# Side-chain replacements in a nanobody against an Acidiferrobacter DUF302 protein

The surface that the nanobody covered on its target, a DUF302 domain-containing protein from Acidiferrobacter, was mostly helical and extended to the loop that ends the chain. It mixed acidic and basic side chains with nonpolar patches of valine and tryptophan.

Target sequence: MRRTAVMRRFLIGAAFALGTVGTCYAHNPLNAIQGPHIDLDKTIIKVPLAKGVSPKSALQAMKIEADTVNMKYVGDLQLSKQLKNMGIKSGVLTVYEFCSPPIAHLMVDADPAFAAYLPCRITMVAAGGRVWLEMLNLNMIIDGAHLKGKLRTQALRVRDDLDSILWAGAKGNW

Starting nanobody (VHH): QVQLVESGGGLVQAEGSLRLSCLVSGDVFTKLDKGWYRQAPGKQREFVARIFTTDRIIYADSVRGRFTISKDNSKKTLYLQMGSLQPEDTAVYYCRLKGEDDYWGQGTQVTVSS

The predicted pose of the binder on its target:
Amino acid sequence: MRRTAVMRRFLIGAAFALGTVGTCYAHNPLNAIQGPHIDLDKTIIKVPLAKGVSPKSALQAMKIEADTVNMKYVGDLQLSKQLKNMGIKSGVLTVYEFCSPPIAHLMVDADPAFAAYLPCRITMVAAGGRVWLEMLNLNMIIDGAHLKGKLRTQALRVRDDLDSILWAGAKGNW
Amino acid sequence: QVQLVESGGGLVQAEGSLRLSCLVSGDVFTKLDKGWYRQAPGKQREFVARIFTTDRIIYADSVRGRFTISKDNSKKTLYLQMGSLQPEDTAVYYCRLKGEDDYWGQGTQVTVSS
Repeated sequence: MRRTAVMRRFLIGAAFALGTVGTCYAHNPLNAIQGPHIDLDKTIIKVPLAKGVSPKSALQAMKIEADTVNMKYVGDLQLSKQLKNMGIKSGVLTVYEFCSPPIAHLMVDADPAFAAYLPCRITMVAAGGRVWLEMLNLNMIIDGAHLKGKLRTQALRVRDDLDSILWAGAKGNW
Repeated sequence: QVQLVESGGGLVQAEGSLRLSCLVSGDVFTKLDKGWYRQAPGKQREFVARIFTTDRIIYADSVRGRFTISKDNSKKTLYLQMGSLQPEDTAVYYCRLKGEDDYWGQGTQVTVSS
């Protein structure tokens, strides 16, 4: 054979005969790696706005708490406004973006894959007659990527700061 | 069941010092972020200092370098050492345990005379 053999384990039967011929079946590349089974509710943290807390009050509390913990409020995506402009009826659906630029830099330097999770987001969403604040369950990433040492310490800081921001918004206090 | 009791407030002259204490009853002291807030008459309550459960400390810019937050886990007591006090530090000071649960003390008055 002219090329370095690519080792694709297939096999039929247990007997070893090392030959140049095996049964190869083409695999659909889109099916080469199955996505993990997930429970969607376990991927997020979600809390309702407390009675009497308006979306405006929740946002104000989140901004004040973010400043307190030194997390930068960097912007928002007003998806319900976009939907309304398209003629689609929607309750509140707004993404609020928060960032610690030094920690984000540290994370991306360690592994560029972390860039896909940036910026950290808290989403306000109307559902079930209530307004909710939701964010990614960062423990999935921290534990699932086996973060250690300084990287883990900084990721836990961001997680705890975002949790503080989330609860400040939900309770309308800081 | 959970109570936060501040003490150590009072009247002090400018450039003076005070130490505030907050005694916490209940088993939540080590489990929650611990902080001080203050509210001057006619003003919104504002953040002063916090110790996170990770022992990270943050201060409001207005007090950094003058105030020191500390704790004693065995006594379930939070402290605020206030130095170089100015009249603008006059306020009611509140102890807070912050997290999913949220607890406030009754407040202690600090008055700084010029």

Nothing was measured in the laboratory: every structure was predicted, and every effect was judged from the modelled interface. Numbering runs sequentially along each chain and follows no antibody scheme.

At the start, the binder's CDR2 loop faced target Glu65, Thr68, Val69, Arg157 and Asp161, while CDR3 reached target Trp167, Lys171, Asn173 and Trp174. In the binder's framework, Tyr37 met target Trp174 and Phe47 rested against target Thr68. Each trial altered the working design, meaning the best one so far, and was compared with it.

Trial 1. R56D/D101E replaced binder Arg56, which formed a salt bridge with target Asp161 while lying against the like-charged Arg157, and binder Asp101, which grazed target Lys171. The variant was a far poorer predicted binder and could not be placed reliably on the target. An aspartate at position 56 may have been repelled by target Asp161, although its effect was not isolated.

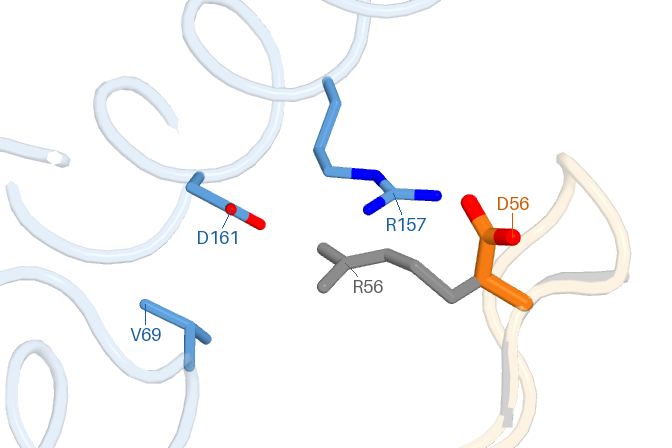
R56D overlaid on the earlier pose near target Val69, Arg157 and Asp161, with the old side chain gray, the new one orange and target residues blue. Here and below, any dashes link polar atoms that lie close in one sampled model; the description keeps to bonds found in a majority of the models.

Trial 2. In R50L/F52R, the binder gave up Arg50, the salt-bridge partner of target Glu65, and Phe52, which lightly touched target Val69 and Asp161. The result was a much poorer predicted binder, with no dependable binding position. Leucine cannot pair with a carboxylate, and an arginine two positions along apparently did not compensate.

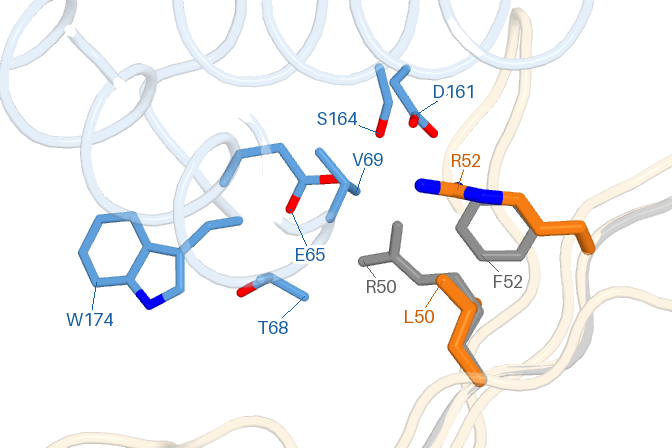
R50L/F52R overlaid on the earlier pose near target Glu65, Val69 and Asp161.

Trial 3. R50K/R56L exchanged the binder arginines that paired with target Glu65 and Asp161, respectively. This too was a far poorer predicted binder, and its placement was uncertain. Lysine keeps the charge but may have lacked arginine's reach and hydrogen-bonding geometry, while leucine offers nothing polar to a charged patch. Either could have been responsible.

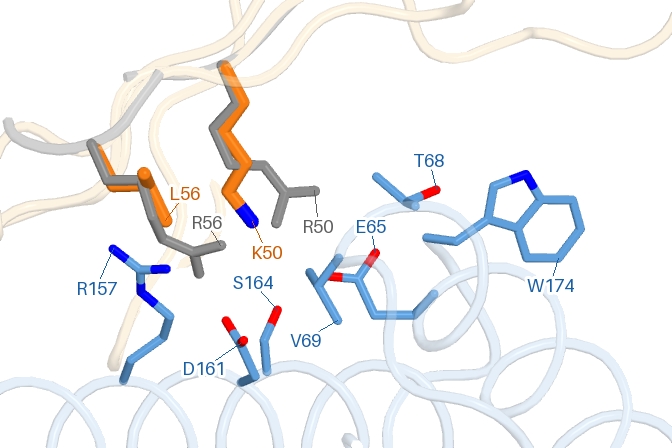
R50K/R56L overlaid on the earlier pose near target Glu65, Arg157 and Asp161.

Trial 4. F52N/R96W changed binder Phe52, at the edge of target Val69 and Asp161, and binder Arg96, which hydrogen-bonded to target Asn173 and the backbone of Trp174. A much poorer predicted binder resulted, without a convincing model of the complex. A rigid indole probably could not reproduce arginine's bonds to the target's tail, though losing the phenyl ring may also have mattered.

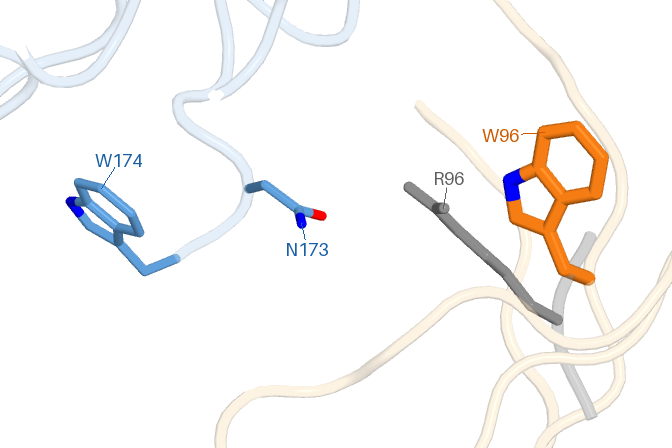
R96W beside target Asn173 and Trp174.

Trial 5. R56H/D101L replaced binder Arg56, next to target Arg157 and Asp161, and binder Asp101, in faint contact with target Lys171. The variant was a better predicted binder and became the working design. His56 lay against target Arg157 and hydrogen-bonded to it, while Leu101 only brushed target Lys171. Binder Phe52 and Thr54 gained contacts with target Asp160, and binder Lys98 paired with target Glu65. Binder Tyr37 lost its packing against target Trp174, and binder Arg96 its bond to target Asn173. Being polar and mostly neutral, histidine plausibly suited a site flanked by both charges, but Leu101 may share the credit.

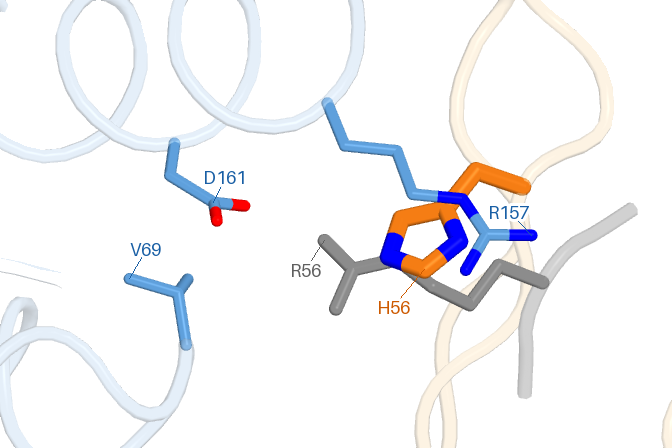
R56H beside target Val69, Arg157 and Asp161.

Trial 6. D55G/I58Y/K98Q/E100R spanned CDR2 and CDR3. In the binder, Asp55 had no lasting contact, Ile58 sat against target Thr68 and Val69, Lys98 bonded to target Glu65 and Ser164, and Glu100 met target Trp167 and Lys171. Together the replacements gave a better predicted binder and were carried forward. Tyr58 spread over target Val69, Asn70 and Asp161, hydrogen-bonding to Asp161 and the Val69 backbone. Arg100 stayed against target Trp167, while Gly55 and Gln98 had no steady partners. Binder Tyr37 and Phe52 gained packing, although His56 lost its bond to target Arg157. Tyrosine's ring and hydroxyl likely fitted this partly polar patch, but it was not tested alone.

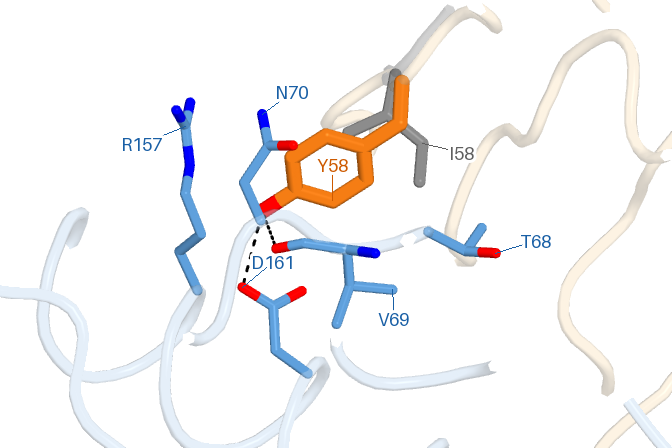
I58Y among target Thr68, Val69, Asn70 and Asp161.

Trial 7. R50S/R100Q removed binder Arg50, then bonded to target Glu65 and Ser164, and binder Arg100, which leaned on target Trp167. This pair made a far poorer predicted binder, and no trustworthy pose emerged. Serine is short and uncharged, so losing the salt bridge to target Glu65 was a likely contributor.

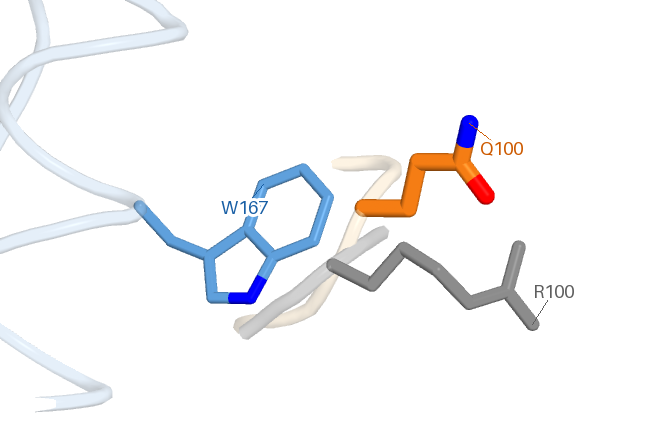
R100Q overlaid on the earlier pose beside target Trp167.

Trial 8. T54V/Q98A/G99E/R100V altered binder Thr54, hydrogen-bonded to target Asp160, and a stretch of CDR3. There, Gln98 was free, Gly99 made a backbone hydrogen bond with target Lys171, and Arg100 touched target Trp167. The variant was a much poorer predicted binder whose contacts could not be assigned. Valine lacks threonine's hydroxyl, and replacing glycine may have distorted the loop, but these causes could not be separated.

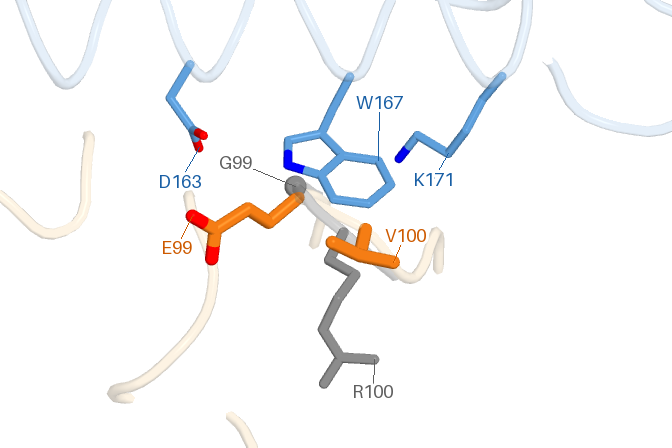
G99E/R100V overlaid on the earlier pose near target Asp163, Trp167 and Lys171.

Trial 9. D33N/T54S changed binder Asp33, a CDR1 residue with no regular target partner, and binder Thr54, bonded to target Asp160. This was a better predicted binder, and both replacements entered the working design. Asn33 remained unengaged, and Ser54 only grazed target Asp160. Binder Phe52 gained packing against target Asp161, and binder Arg96 no longer sat near the like-charged target Lys171. However, binder Arg50 lost its bond to target Ser164, and binder His56 its packing against target Asp160. These mixed shifts did not clearly explain the gain.

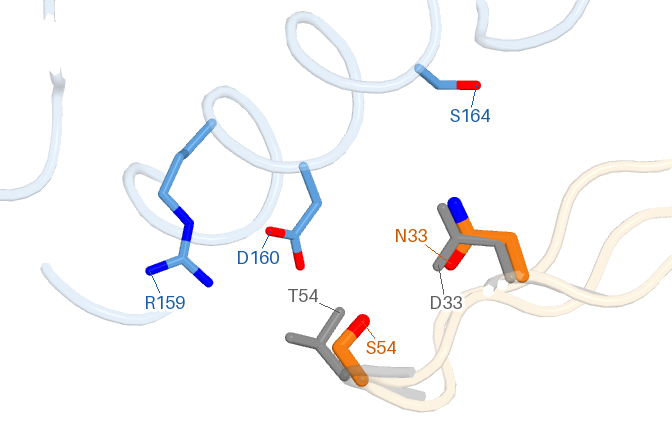
D33N/T54S with target Arg159, Asp160 and Ser164.

Trial 10. S54N/R96I replaced binder Ser54, just touching target Asp160, and binder Arg96, which by then bonded again to both target Asn173 and Trp174. The outcome was a far poorer predicted binder. Asn54 hydrogen-bonded to target Asp160, but Ile96 made no stable contact, and binder Phe52, His56 and Tyr58 each lost an interaction. Releasing the target's tail probably unsettled the wider interface.

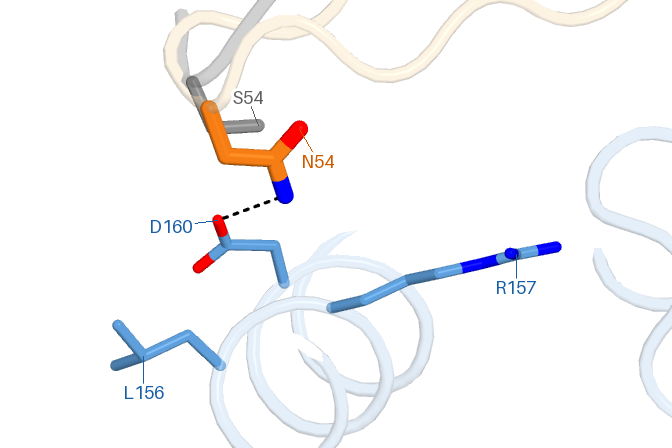
S54N beside target Leu156, Arg157 and Asp160.

Trial 11. F52Y/Y58L/R100K/D102A changed the binder rings gathered around target Val69 and Asp161, along with binder Arg100 on target Trp167 and binder Asp102, bonded to target Lys171 and Asn173. The combination was a much poorer predicted binder. Tyr52 hydrogen-bonded to target Asp161 but packed only against Asp160, and Leu58 kept only target Val69. Lys100 still met target Trp167, whereas Ala102 lost the salt bridge and scarcely reached target Asn173. Thinner packing and lost polar bonds probably both contributed.

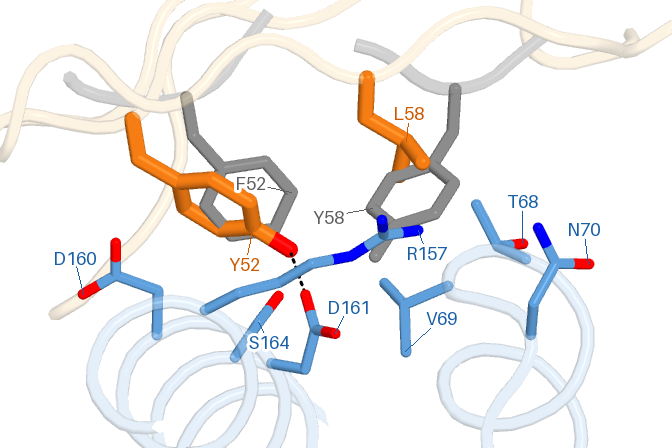
F52Y/Y58L among target Val69, Asn70, Asp160 and Asp161.

Trial 12. F52Y/S54T/Y58I/R100P altered the same binder rings, plus Ser54 near target Asp160 and Arg100 against target Trp167. The variant was a poorer predicted binder than the working design. Tyr52 behaved as before, Ile58 touched only target Val69, and Thr54 bonded to target Asp160. Pro100 kept the packing against target Trp167, but binder Tyr37 lost its hold on target Trp174. Retaining binder Asp102 may explain why the drop was smaller than in trial 11, though the variants also differed elsewhere.

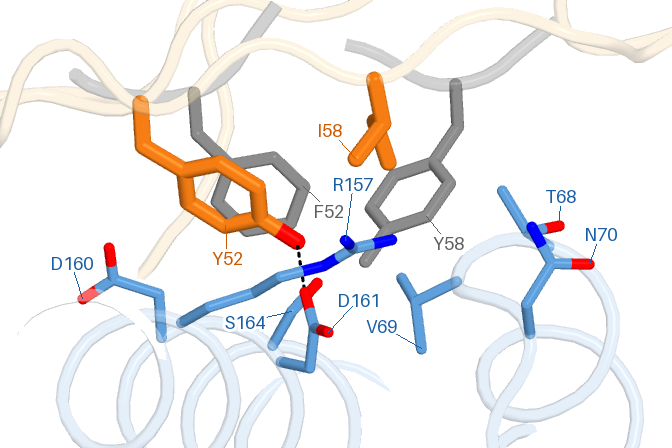
F52Y/Y58I among target Val69, Asn70, Asp160 and Asp161.

Trial 13. R96W/G99L replaced binder Arg96, bonded to target Asn173 and Trp174, and binder Gly99, with its backbone bond to target Lys171. It produced a far poorer predicted binder with no well-defined pose. Bulky nonpolar groups may have crowded CDR3 while removing arginine's hydrogen bonds.

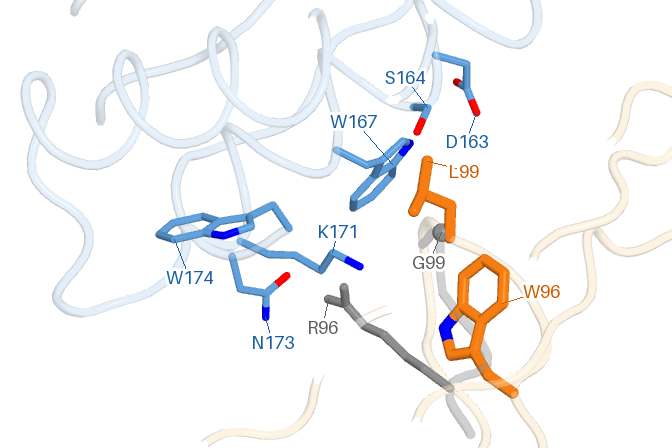
R96W/G99L near target Trp167, Lys171, Asn173 and Trp174.

Trial 14. R50N/S54G/Y58R/R100I changed the binder's partner for target Glu65, its serine near target Asp160, its tyrosine across target Val69, Asn70 and Asp161, and its arginine on target Trp167. This was a much poorer predicted binder, and its position was unresolved. Losing the salt bridge and the tyrosine together was a plausible cause.

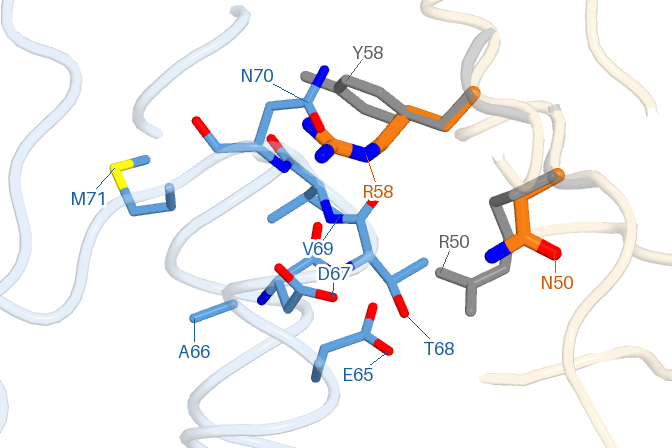
R50N/Y58R overlaid on the earlier pose near target Glu65, Thr68, Val69 and Asn70.

Trial 15. F52I/S54G/Y58E/G99Q removed both binder rings around target Val69 and Asp161, as well as binder Ser54 by target Asp160 and binder Gly99 by target Lys171. The variant proved a far poorer predicted binder and had no reliable placement. Besides the loss of aromatic packing, Glu58 may have brought a repelling charge toward target Asp161.

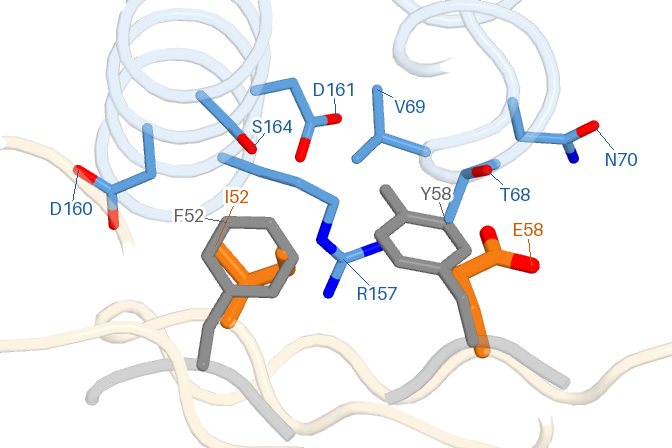
F52I/Y58E among target Val69, Asn70, Asp160 and Asp161.

The best design overall came from trial 9. It carried D33N/T54S/D55G/R56H/I58Y/K98Q/E100R/D101L and was a far better predicted binder than the start, with a confidently modelled interface.

Final sequence: QVQLVESGGGLVQAEGSLRLSCLVSGDVFTKLNKGWYRQAPGKQREFVARIFTSGHIYYADSVRGRFTISKDNSKKTLYLQMGSLQPEDTAVYYCRLQGRLDYWGQGTQVTVSS

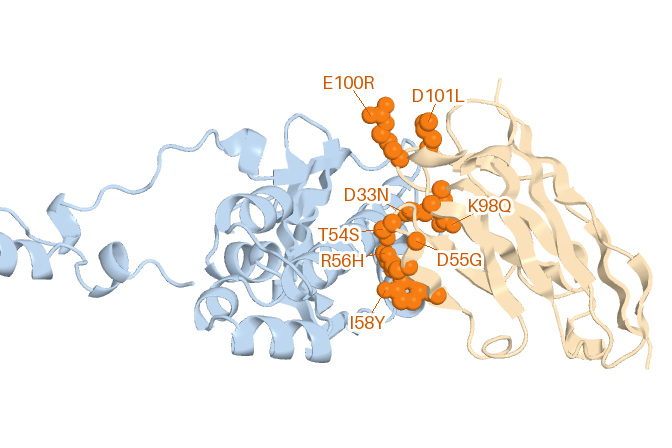
The final complex, with the target pale blue, the binder pale orange and side chains that differ from the start as orange spheres.

Against this target, the predictions favored a binder with Arg50 paired to target Glu65 and Arg96 holding target Asn173 and Trp174. They favored aromatic Phe52 and Tyr58 over the patch around target Val69 and Asp161, and polar, largely neutral His56 between target Arg157 and Asp161. Binder Gly99 and acidic Asp102 engaged target Lys171, while framework Tyr37 and Phe47 covered target Trp174 and Thr68. Several side chains at binder position 100 could pack against target Trp167, so its requirements were less clear. Because replacements always came in groups, these preferences remain inferences. The predictions argued against replacing binder Arg50 (even with lysine) or Arg96, trading away the rings at 52 and 58, placing an acid at 56 or 58, or adding a side chain at 99.